Researcher: The target is the ATP-dependent Clp protease adapter protein ClpS from Hyphomicrobiales: MVGETMADKTIVKPDTTTKTKTAPKTKRPPLYKVILLNDDYTPREFVVLVLKAVFRMGEETANRVMMTAHRRGACVIAVYTRDVAETKAKEATELGKSKGYPLFFTTEPEE

The starting nanobody, numbered sequentially along its chain, is: DVQLVESGGGLVQPGGSLRLSCAASESISSINNLAWYRQGPGEQRELVAVITSSRRAYYADSVKGRFTISRDNAKNMVYLLMSNLRPEDTAVYYCNRNGREPWGQGTQVTVSS

A model of the two together, with the target as the first chain:
């Protein structure tokens, strides 16, 4: 969603055509949002680290995404094909879990 | 200082359903994220579902399609409707605000034949 949040834009929208070598040829596959959920335990600098490492964000973008999630409870951080979105959300969530944090990324269809 | 009190747990057979309730001691209309967590035996507490103030719901992959979180701001309640329960859903379930201490006593859900 981009609505009234133009000042809070989720500016990480990867090119949906670049990461799936085996995408079906009939129509573009359905796209999935990756969503960061806020929590009060995970240190902010760790959230930024995960955003940079897994989603290849620059530091400024990662900080804005983290702050958006803090203010709104959730932030759409990227859009990919289903398999990529689920893999990255799981990877990022497992990084938090490995440190004992409740850090949580999930997916939902863009449509 | 909102207090959140969980209830509705119990023993169910696999495939069964339960609805968990979370009663808040004061208004939740201004509280953004409210969530259910669970902790299985010997495990770390994990997020199960989140509902935002705009009533958008998000779920852990392990429960998508089976669990539904909702909130009733007028009654100061949060609910977790659990369907098609599995033995691995056995845990103490906690209602919480943004992963903040203190945690309540939780409510035990046991899925066993």
């Amino acid at each position: 969603m981009v609505g009234e949040t133009m000042a809070d834009k989720t500016i990480v929208k990867p090119d949906t055509t670049t990461k799936t070598k085996t995408a079906p040829k009939t129509k573009r596959p359905p796209l999935y949002k990756v969503i960061l959920l806020n929590d009060d335990y995970t240190p902010r600098e760790f959230v930024v680290l995960v955003l940079k490492a897994v989603f290849r964000m620059g530091e400024e973008t990662a900080n804005r995404v983290m702050m958006t999630a803090h203010r709104r409870g959730a932030c759409v951080i990227a859009v990919y094909t289903r398999d990529v979105a689920e893999t990255k959300a799981k990877e990022a969530t497992e990084l938090g879990k490995s440190k004992g944090y409740p850090l949580f990324f999930t997916t939902e269809p863009e449509e | 200082d909102v207090q959140l009190v969980e209830s509705g747990g119990g023993l169910v057979q696999p495939g069964g359903s339960l609805r968990l309730s979370c009663a808040a001691s004061e208004s939740i209309s201004s509280i953004n994220n409210l969530a259910w967590y669970r902790q299985g035996p010997g495990e770390q507490r994990e997020l199960v579902a989140v509902i935002t103030s705009s009533r958008r719901a998000y779920y852990a992959d392990s429960v998508k399609g089976r669990f539904t979180i909702s909130r009733d701001n007028a009654k100061n309640m949060v609910y977790l409707l659990m369907s098609n329960l599995r033995p691995e859903d056995t845990a103490v379930y906690y209602c919480n605000r943004n992963g903040r201490e203190p945690w309540g006593q939780g409510t035990q859900v046991t899925v066993s034949s």

Modeller: All structures and effects on binding here come from a prediction model, not from laboratory measurement.

Researcher: The first trial mutates the nanobody with Tyr58Met/Gly99Arg/Glu101Asp. What happens?

Modeller: Predicted affinity is far lower, and no reliable pose emerges. In the starting design, CDR2's Tyr58 packs against target Ile35, Leu37, Ala74 and Thr106, while CDR3's Gly99 grazes target Tyr41 and Glu101 rests against it. Methionine may cover that largely hydrophobic patch less well than a ring, but any of the mutations could be responsible.

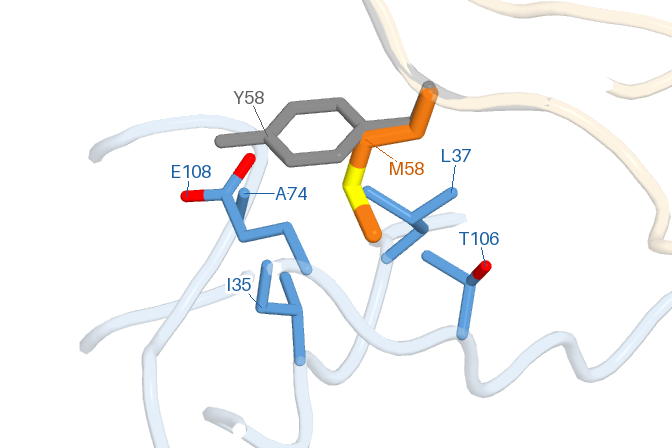
Tyr58Met overlaid on the earlier pose near target Ile35, Leu37, Ala74 and Thr106, with the old side chain gray, the new one orange and target residues blue. These views use one predicted model apiece and draw its polar contacts as dashes; some don't hold up in repeat predictions, and the text doesn't count them.

Researcher: The start remains the incumbent, then. What about Asn33Asp/Val50Tyr/Gly99Glu?

Modeller: This is a large predicted loss, with no dependable pose. CDR1's Asn33 hydrogen-bonds to the backbone of target Gly73, and CDR2's Val50 sits against target Leu37. Aspartate lacks asparagine's hydrogen-bond donor, tyrosine may crowd Leu37, and glutamate brings negative charge near target Asp40. Their effects cannot be separated.

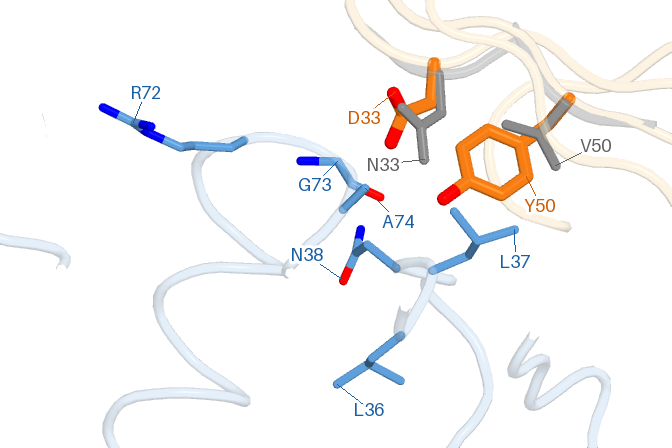
Asn33Asp/Val50Tyr overlaid on the earlier pose beside target Leu37, Asn38 and Gly73.

Researcher: How does Tyr58Trp/Glu101Trp fare?

Modeller: It is predicted to bind much more weakly and cannot be placed with confidence. Tryptophan keeps position 58 aromatic, but may be too bulky for the patch around target Ile35 and Leu37. It could equally disturb position 101's contact with target Tyr41.

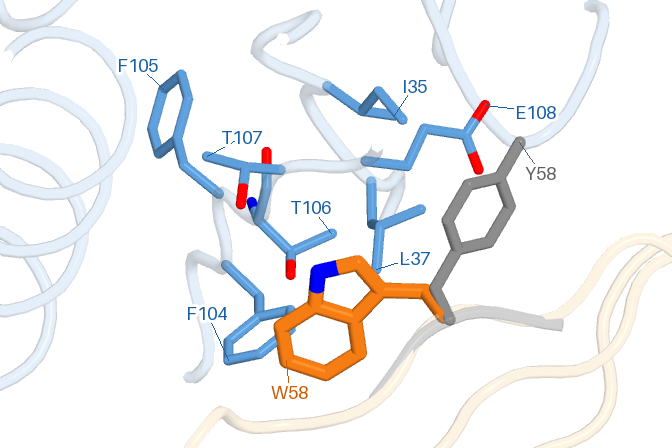
Tyr58Trp overlaid on the earlier pose near target Ile35, Leu37 and Thr106.

Researcher: And Asn32Gln/Tyr58Lys?

Modeller: The pair badly underperforms in silico, leaving the pose uncertain. CDR1's Asn32 hydrogen-bonds to the backbone of target Arg72, a bond the longer glutamine might miss. Lysine replaces Tyr58's ring with a charged chain, plausibly a poor partner for target Ile35 and Leu37.

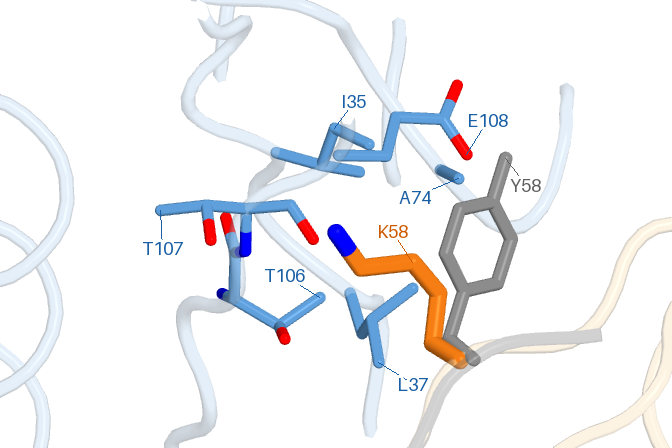
Tyr58Lys overlaid on the earlier pose near target Ile35, Leu37 and Glu108.

Researcher: What comes of Arg56Ile/Tyr58Gly/Asn98Thr?

Modeller: They are predicted to weaken binding sharply, and no convincing pose remains. Isoleucine cannot make CDR2 Arg56's salt bridge to target Glu108, and glycine removes Tyr58's ring entirely. Threonine may also disturb CDR3, where Asn98 lies against target Asp40 and shares a backbone hydrogen bond with it.

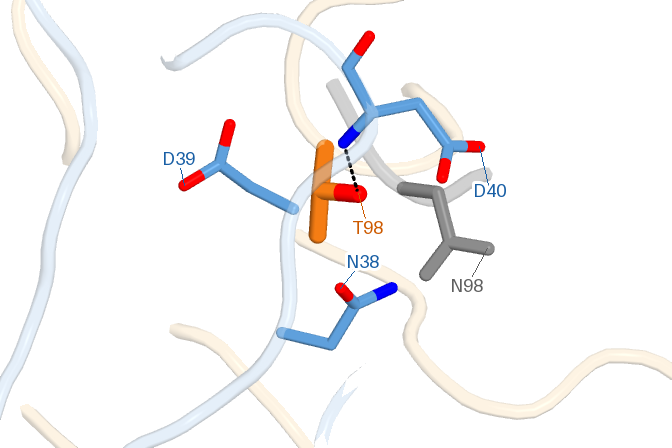
Asn98Thr beside target Asn38, Asp39 and Asp40.

Researcher: Next is Arg56Trp/Tyr58His/Glu101Leu.

Modeller: Predicted affinity is much lower, without a trustworthy pose. The charge that pairs with target Glu108 is gone, and histidine offers target Ile35 and Leu37 a smaller, more polar ring. Either might matter, as might replacing Glu101 beside target Tyr41.

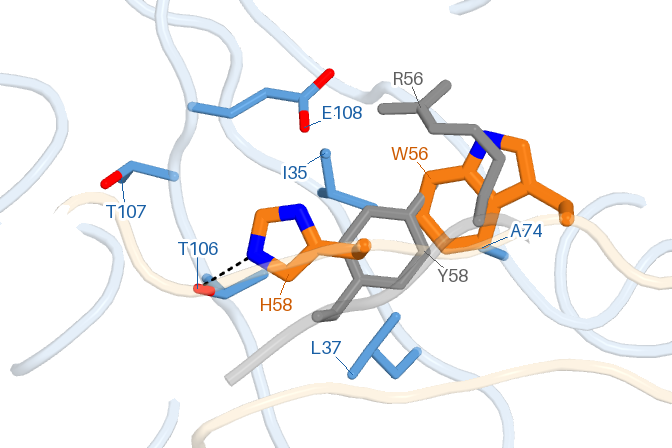
Arg56Trp/Tyr58His near target Ile35, Leu37, Thr106 and Glu108.

Researcher: What does Asn98Tyr do alone?

Modeller: It gives a predicted loss. Like asparagine, tyrosine packs against target Asp40 and keeps the backbone hydrogen bond, so the ring adds no new partner. Elsewhere, framework Lys64 loses its hydrogen bond to the backbone of target Thr107, perhaps because the larger residue shifts the nanobody.

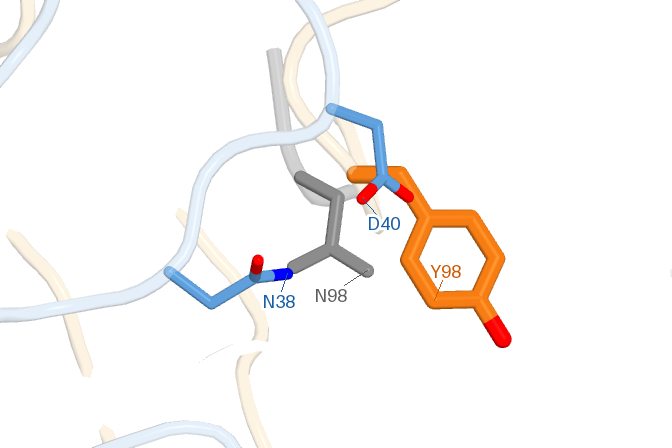
Asn98Tyr beside target Asn38 and Asp40.

Researcher: How about Asn33Phe/Tyr59Phe/Glu101Arg?

Modeller: This variant is predicted to bind far more weakly, and its placement is unresolved. Phenylalanine has no polar group to replace Asn33's bond to target Gly73. CDR2's Tyr59 bonds to target Thr106 through its backbone, which phenylalanine could in principle preserve. The charge reversal beside target Tyr41 is another suspect.

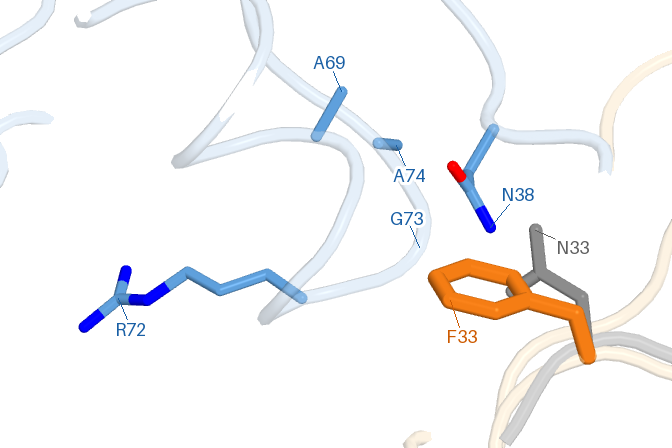
Asn33Phe overlaid on the earlier pose near target Asn38, Arg72 and Gly73.

Researcher: What is the outcome for Ala57Gly/Asn98Met?

Modeller: The pair outperforms the start in silico and becomes the incumbent. Position 57 in CDR2 has no lasting target contact before or after. Met98 packs against target Asp39, giving up Asn98's contacts with Asp40, and binder Arg100 stops packing on Asp40 while keeping its salt bridge. A flexible methionine may fit this target loop better than asparagine or tyrosine, though the glycine could also contribute.

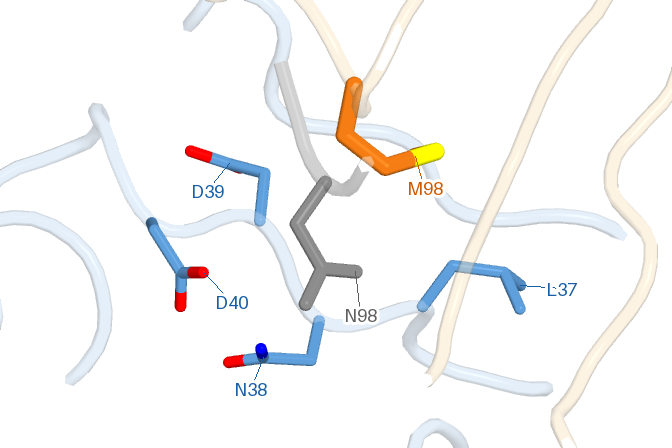
Asn98Met near target Leu37, Asn38, Asp39 and Asp40.

Researcher: On that incumbent, what do Ser53His/Arg55Gly/Arg100Pro do?

Modeller: They are predicted to strengthen binding, and all three carry forward. In CDR2, His53 reaches target Arg72 where serine had no consistent contact, while position 55 still has none. Pro100 exchanges the salt bridge with target Asp40 for packing against Tyr41. Binder Thr52 also gains contact with target Gly73, and Tyr58 with Glu108. Proline may stiffen CDR3 and offer a nonpolar surface to the aromatic ring, but this trial cannot divide the credit.

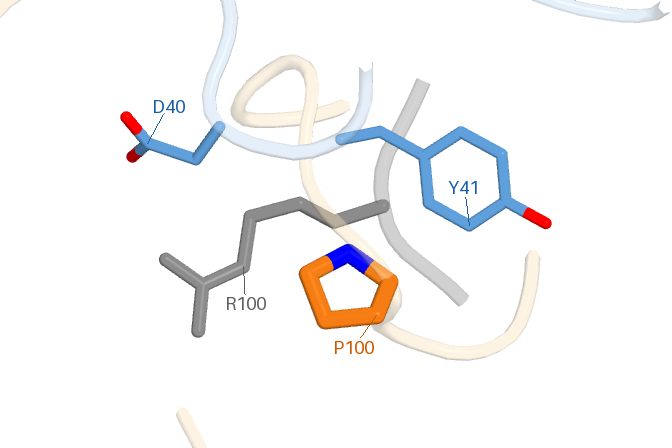
Arg100Pro beside target Asp40 and Tyr41.

Researcher: And Ser30Gly?

Modeller: Predicted affinity is essentially unchanged, so the incumbent stays. Neither residue at this CDR1 position holds a contact with the target. Framework Gln44 picks up packing against target Lys97, without evident benefit.

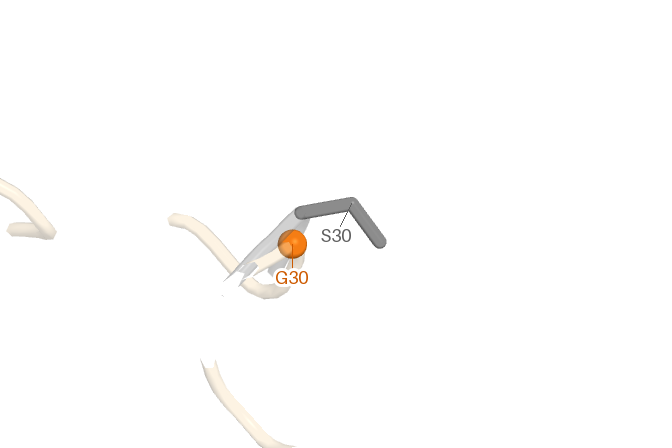
Ser30Gly, with no target residue close enough to draw.

Researcher: What happens with Tyr58Gln/Gly99Ile/Pro100Lys?

Modeller: The predicted loss is large, and no credible pose is found. Glutamine puts a polar amide where Tyr58 covers target Ile35 and Leu37, and lysine removes the proline resting on target Tyr41. Isoleucine adds branched bulk where Gly99 only brushes target Asp40 and Tyr41. Each could contribute.

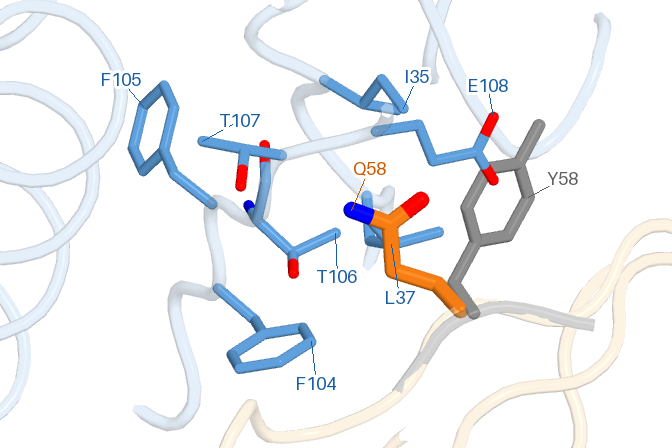
Tyr58Gln overlaid on the earlier pose near target Ile35, Leu37 and Thr106.

Researcher: And Gly99Met by itself?

Modeller: It is predicted to bind more tightly and becomes the incumbent. Where glycine hardly reached the target, Met99 packs against Tyr41 alongside binder Pro100. A pliable, sulfur-containing side chain suits an aromatic ring, so the added packing is the likely reason.

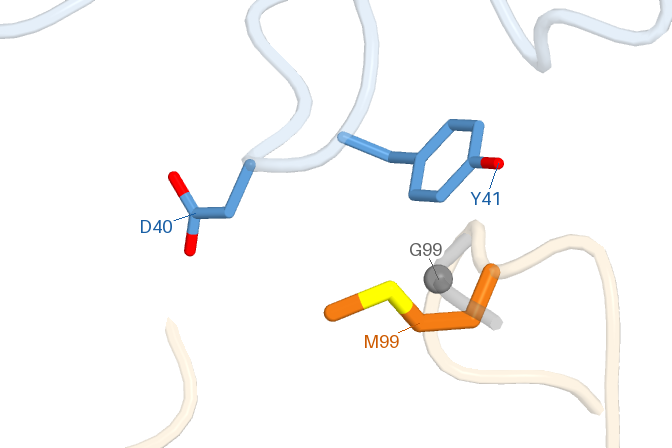
Gly99Met beside target Asp40 and Tyr41, with the old binder overlaid on the new pose.

Researcher: What does Tyr58Phe do?

Modeller: It performs about equally in silico, and the incumbent keeps tyrosine. Phenylalanine preserves the packing against target Ile35, Leu37, Ala74, Thr106 and Glu108. That suggests the six-membered ring does the work and the hydroxyl is dispensable.

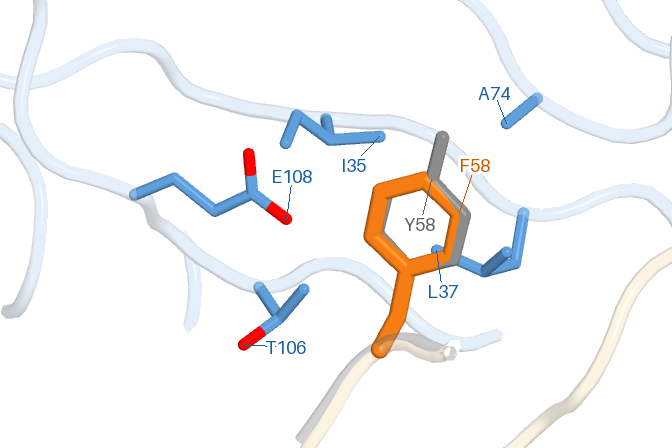
Tyr58Phe near target Ile35, Leu37, Ala74, Thr106 and Glu108.

Researcher: What about Pro100Arg, which restores the starting residue?

Modeller: It is predicted to weaken binding greatly. Arginine regains the salt bridge with target Asp40, but positions 99 and 100 both lose their packing against Tyr41, and Met99 contacts target Pro102 instead. Binder Val50 also loses target Phe104, and Tyr58 loses Glu108. This isolates proline's value in the incumbent: it appears to support packing that is worth more than the salt bridge.

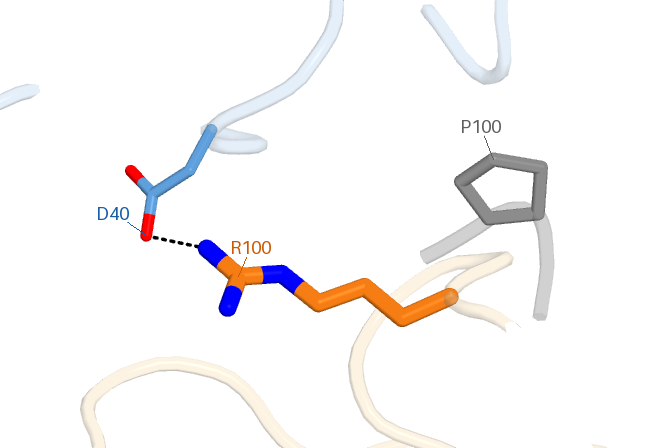
Pro100Arg beside target Asp40, with the old binder overlaid on the new pose.

Researcher: How do Asn32Tyr/Asn33Tyr fare?

Modeller: They underperform heavily in silico, with no reliable pose. In the incumbent, Asn32 only skims target Asn38, His70 and Gly73, whereas Asn33 packs against Gly73 and hydrogen-bonds to the backbones of Asn38 and Gly73. Two large rings may not fit so close to the target's backbone.

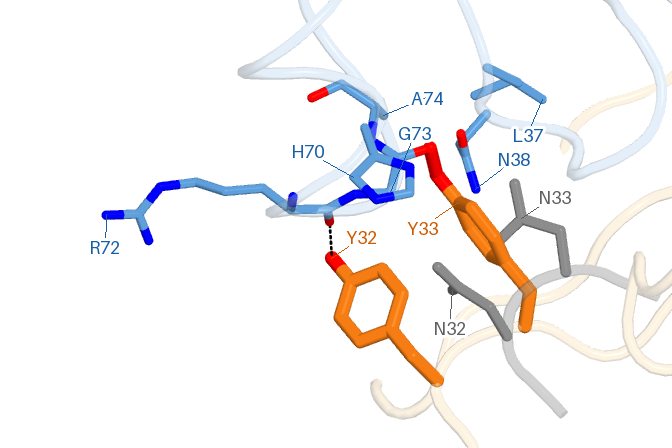
Asn32Tyr/Asn33Tyr near target Asn38, His70, Arg72 and Gly73.

Researcher: And Asn32Gly/Gly57Arg/Met99Glu?

Modeller: Predicted affinity is far lower, and the pose is in doubt. Glutamate replaces the methionine on target Tyr41 and may be repelled by neighboring Asp40. Arginine adds bulk where Gly57 grazes target Glu108, and removing Asn32's side chain could loosen CDR1. None can be singled out.

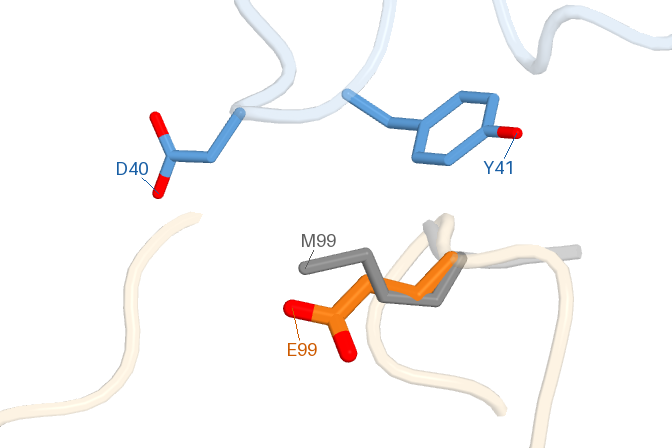
Met99Glu overlaid on the earlier pose beside target Asp40 and Tyr41.

Researcher: What comes of Asn33His?

Modeller: It is predicted to bind more weakly, so it is not kept. Histidine retains the hydrogen bonds to target Asn38 and Gly73 and the packing on Gly73. However, binder Thr52 loses target Gly73, Tyr58 loses Ala74 and Met98 loses Asp39, while Met99 gains Asp40. The larger ring may keep its own bonds by nudging the surrounding interface.

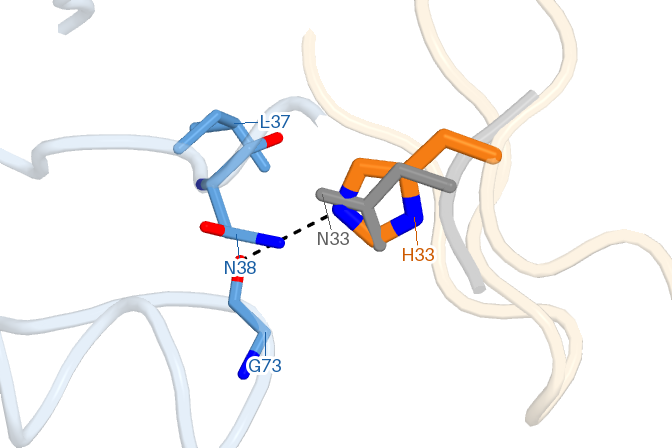
Asn33His near target Leu37, Asn38 and Gly73.

Researcher: Which design is best overall?

Modeller: The incumbent carrying Ser53His/Arg55Gly/Ala57Gly/Asn98Met/Gly99Met/Arg100Pro, which has a confidently modelled interface and far outperforms the start in silico: DVQLVESGGGLVQPGGSLRLSCAASESISSINNLAWYRQGPGEQRELVAVITHSGRGYYADSVKGRFTISRDNAKNMVYLLMSNLRPEDTAVYYCNRMMPEPWGQGTQVTVSS

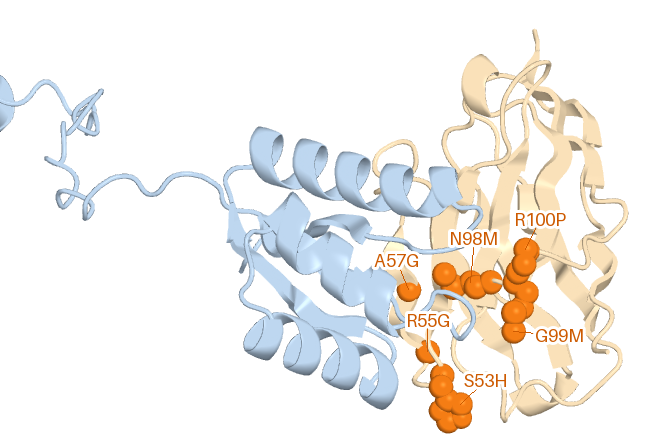
The final complex, with the target pale blue, the binder pale orange and side chains that differ from the start as orange spheres.

Researcher: What does this target want from a binder?

Modeller: The predictions favor tyrosine or phenylalanine at binder position 58, over the target strands bearing Ile35, Leu37, Ala74 and Thr106. Every other replacement there accompanies a large predicted loss, though always with other mutations. Nearby, binder Val50 covers target Leu37 and Phe104, and Leu47 also meets Phe104.

For the target loop from Asp39 to Tyr41, they favor nonpolar CDR3 side chains despite the loop's acidity: Met98 against target Asp39 and Pro102, and Met99 and Pro100 against Tyr41. Single mutations support Met99 and Pro100 most directly.

They also favor a compact hydrogen-bond donor, asparagine, at binder position 33, facing the backbones of target Asn38 and Gly73. Binder Arg56 pairs with target Glu108, Tyr59's backbone bonds to Thr106, and Lys64 bonds to Thr106 and Thr107, although no trial tests these alone.

The predictions argue against tyrosine at binder position 98, histidine at 33, and trading Pro100's packing for a salt bridge. Larger rings in CDR1 and charged residues at 99 also look unfavorable, but that evidence comes only from combined mutations.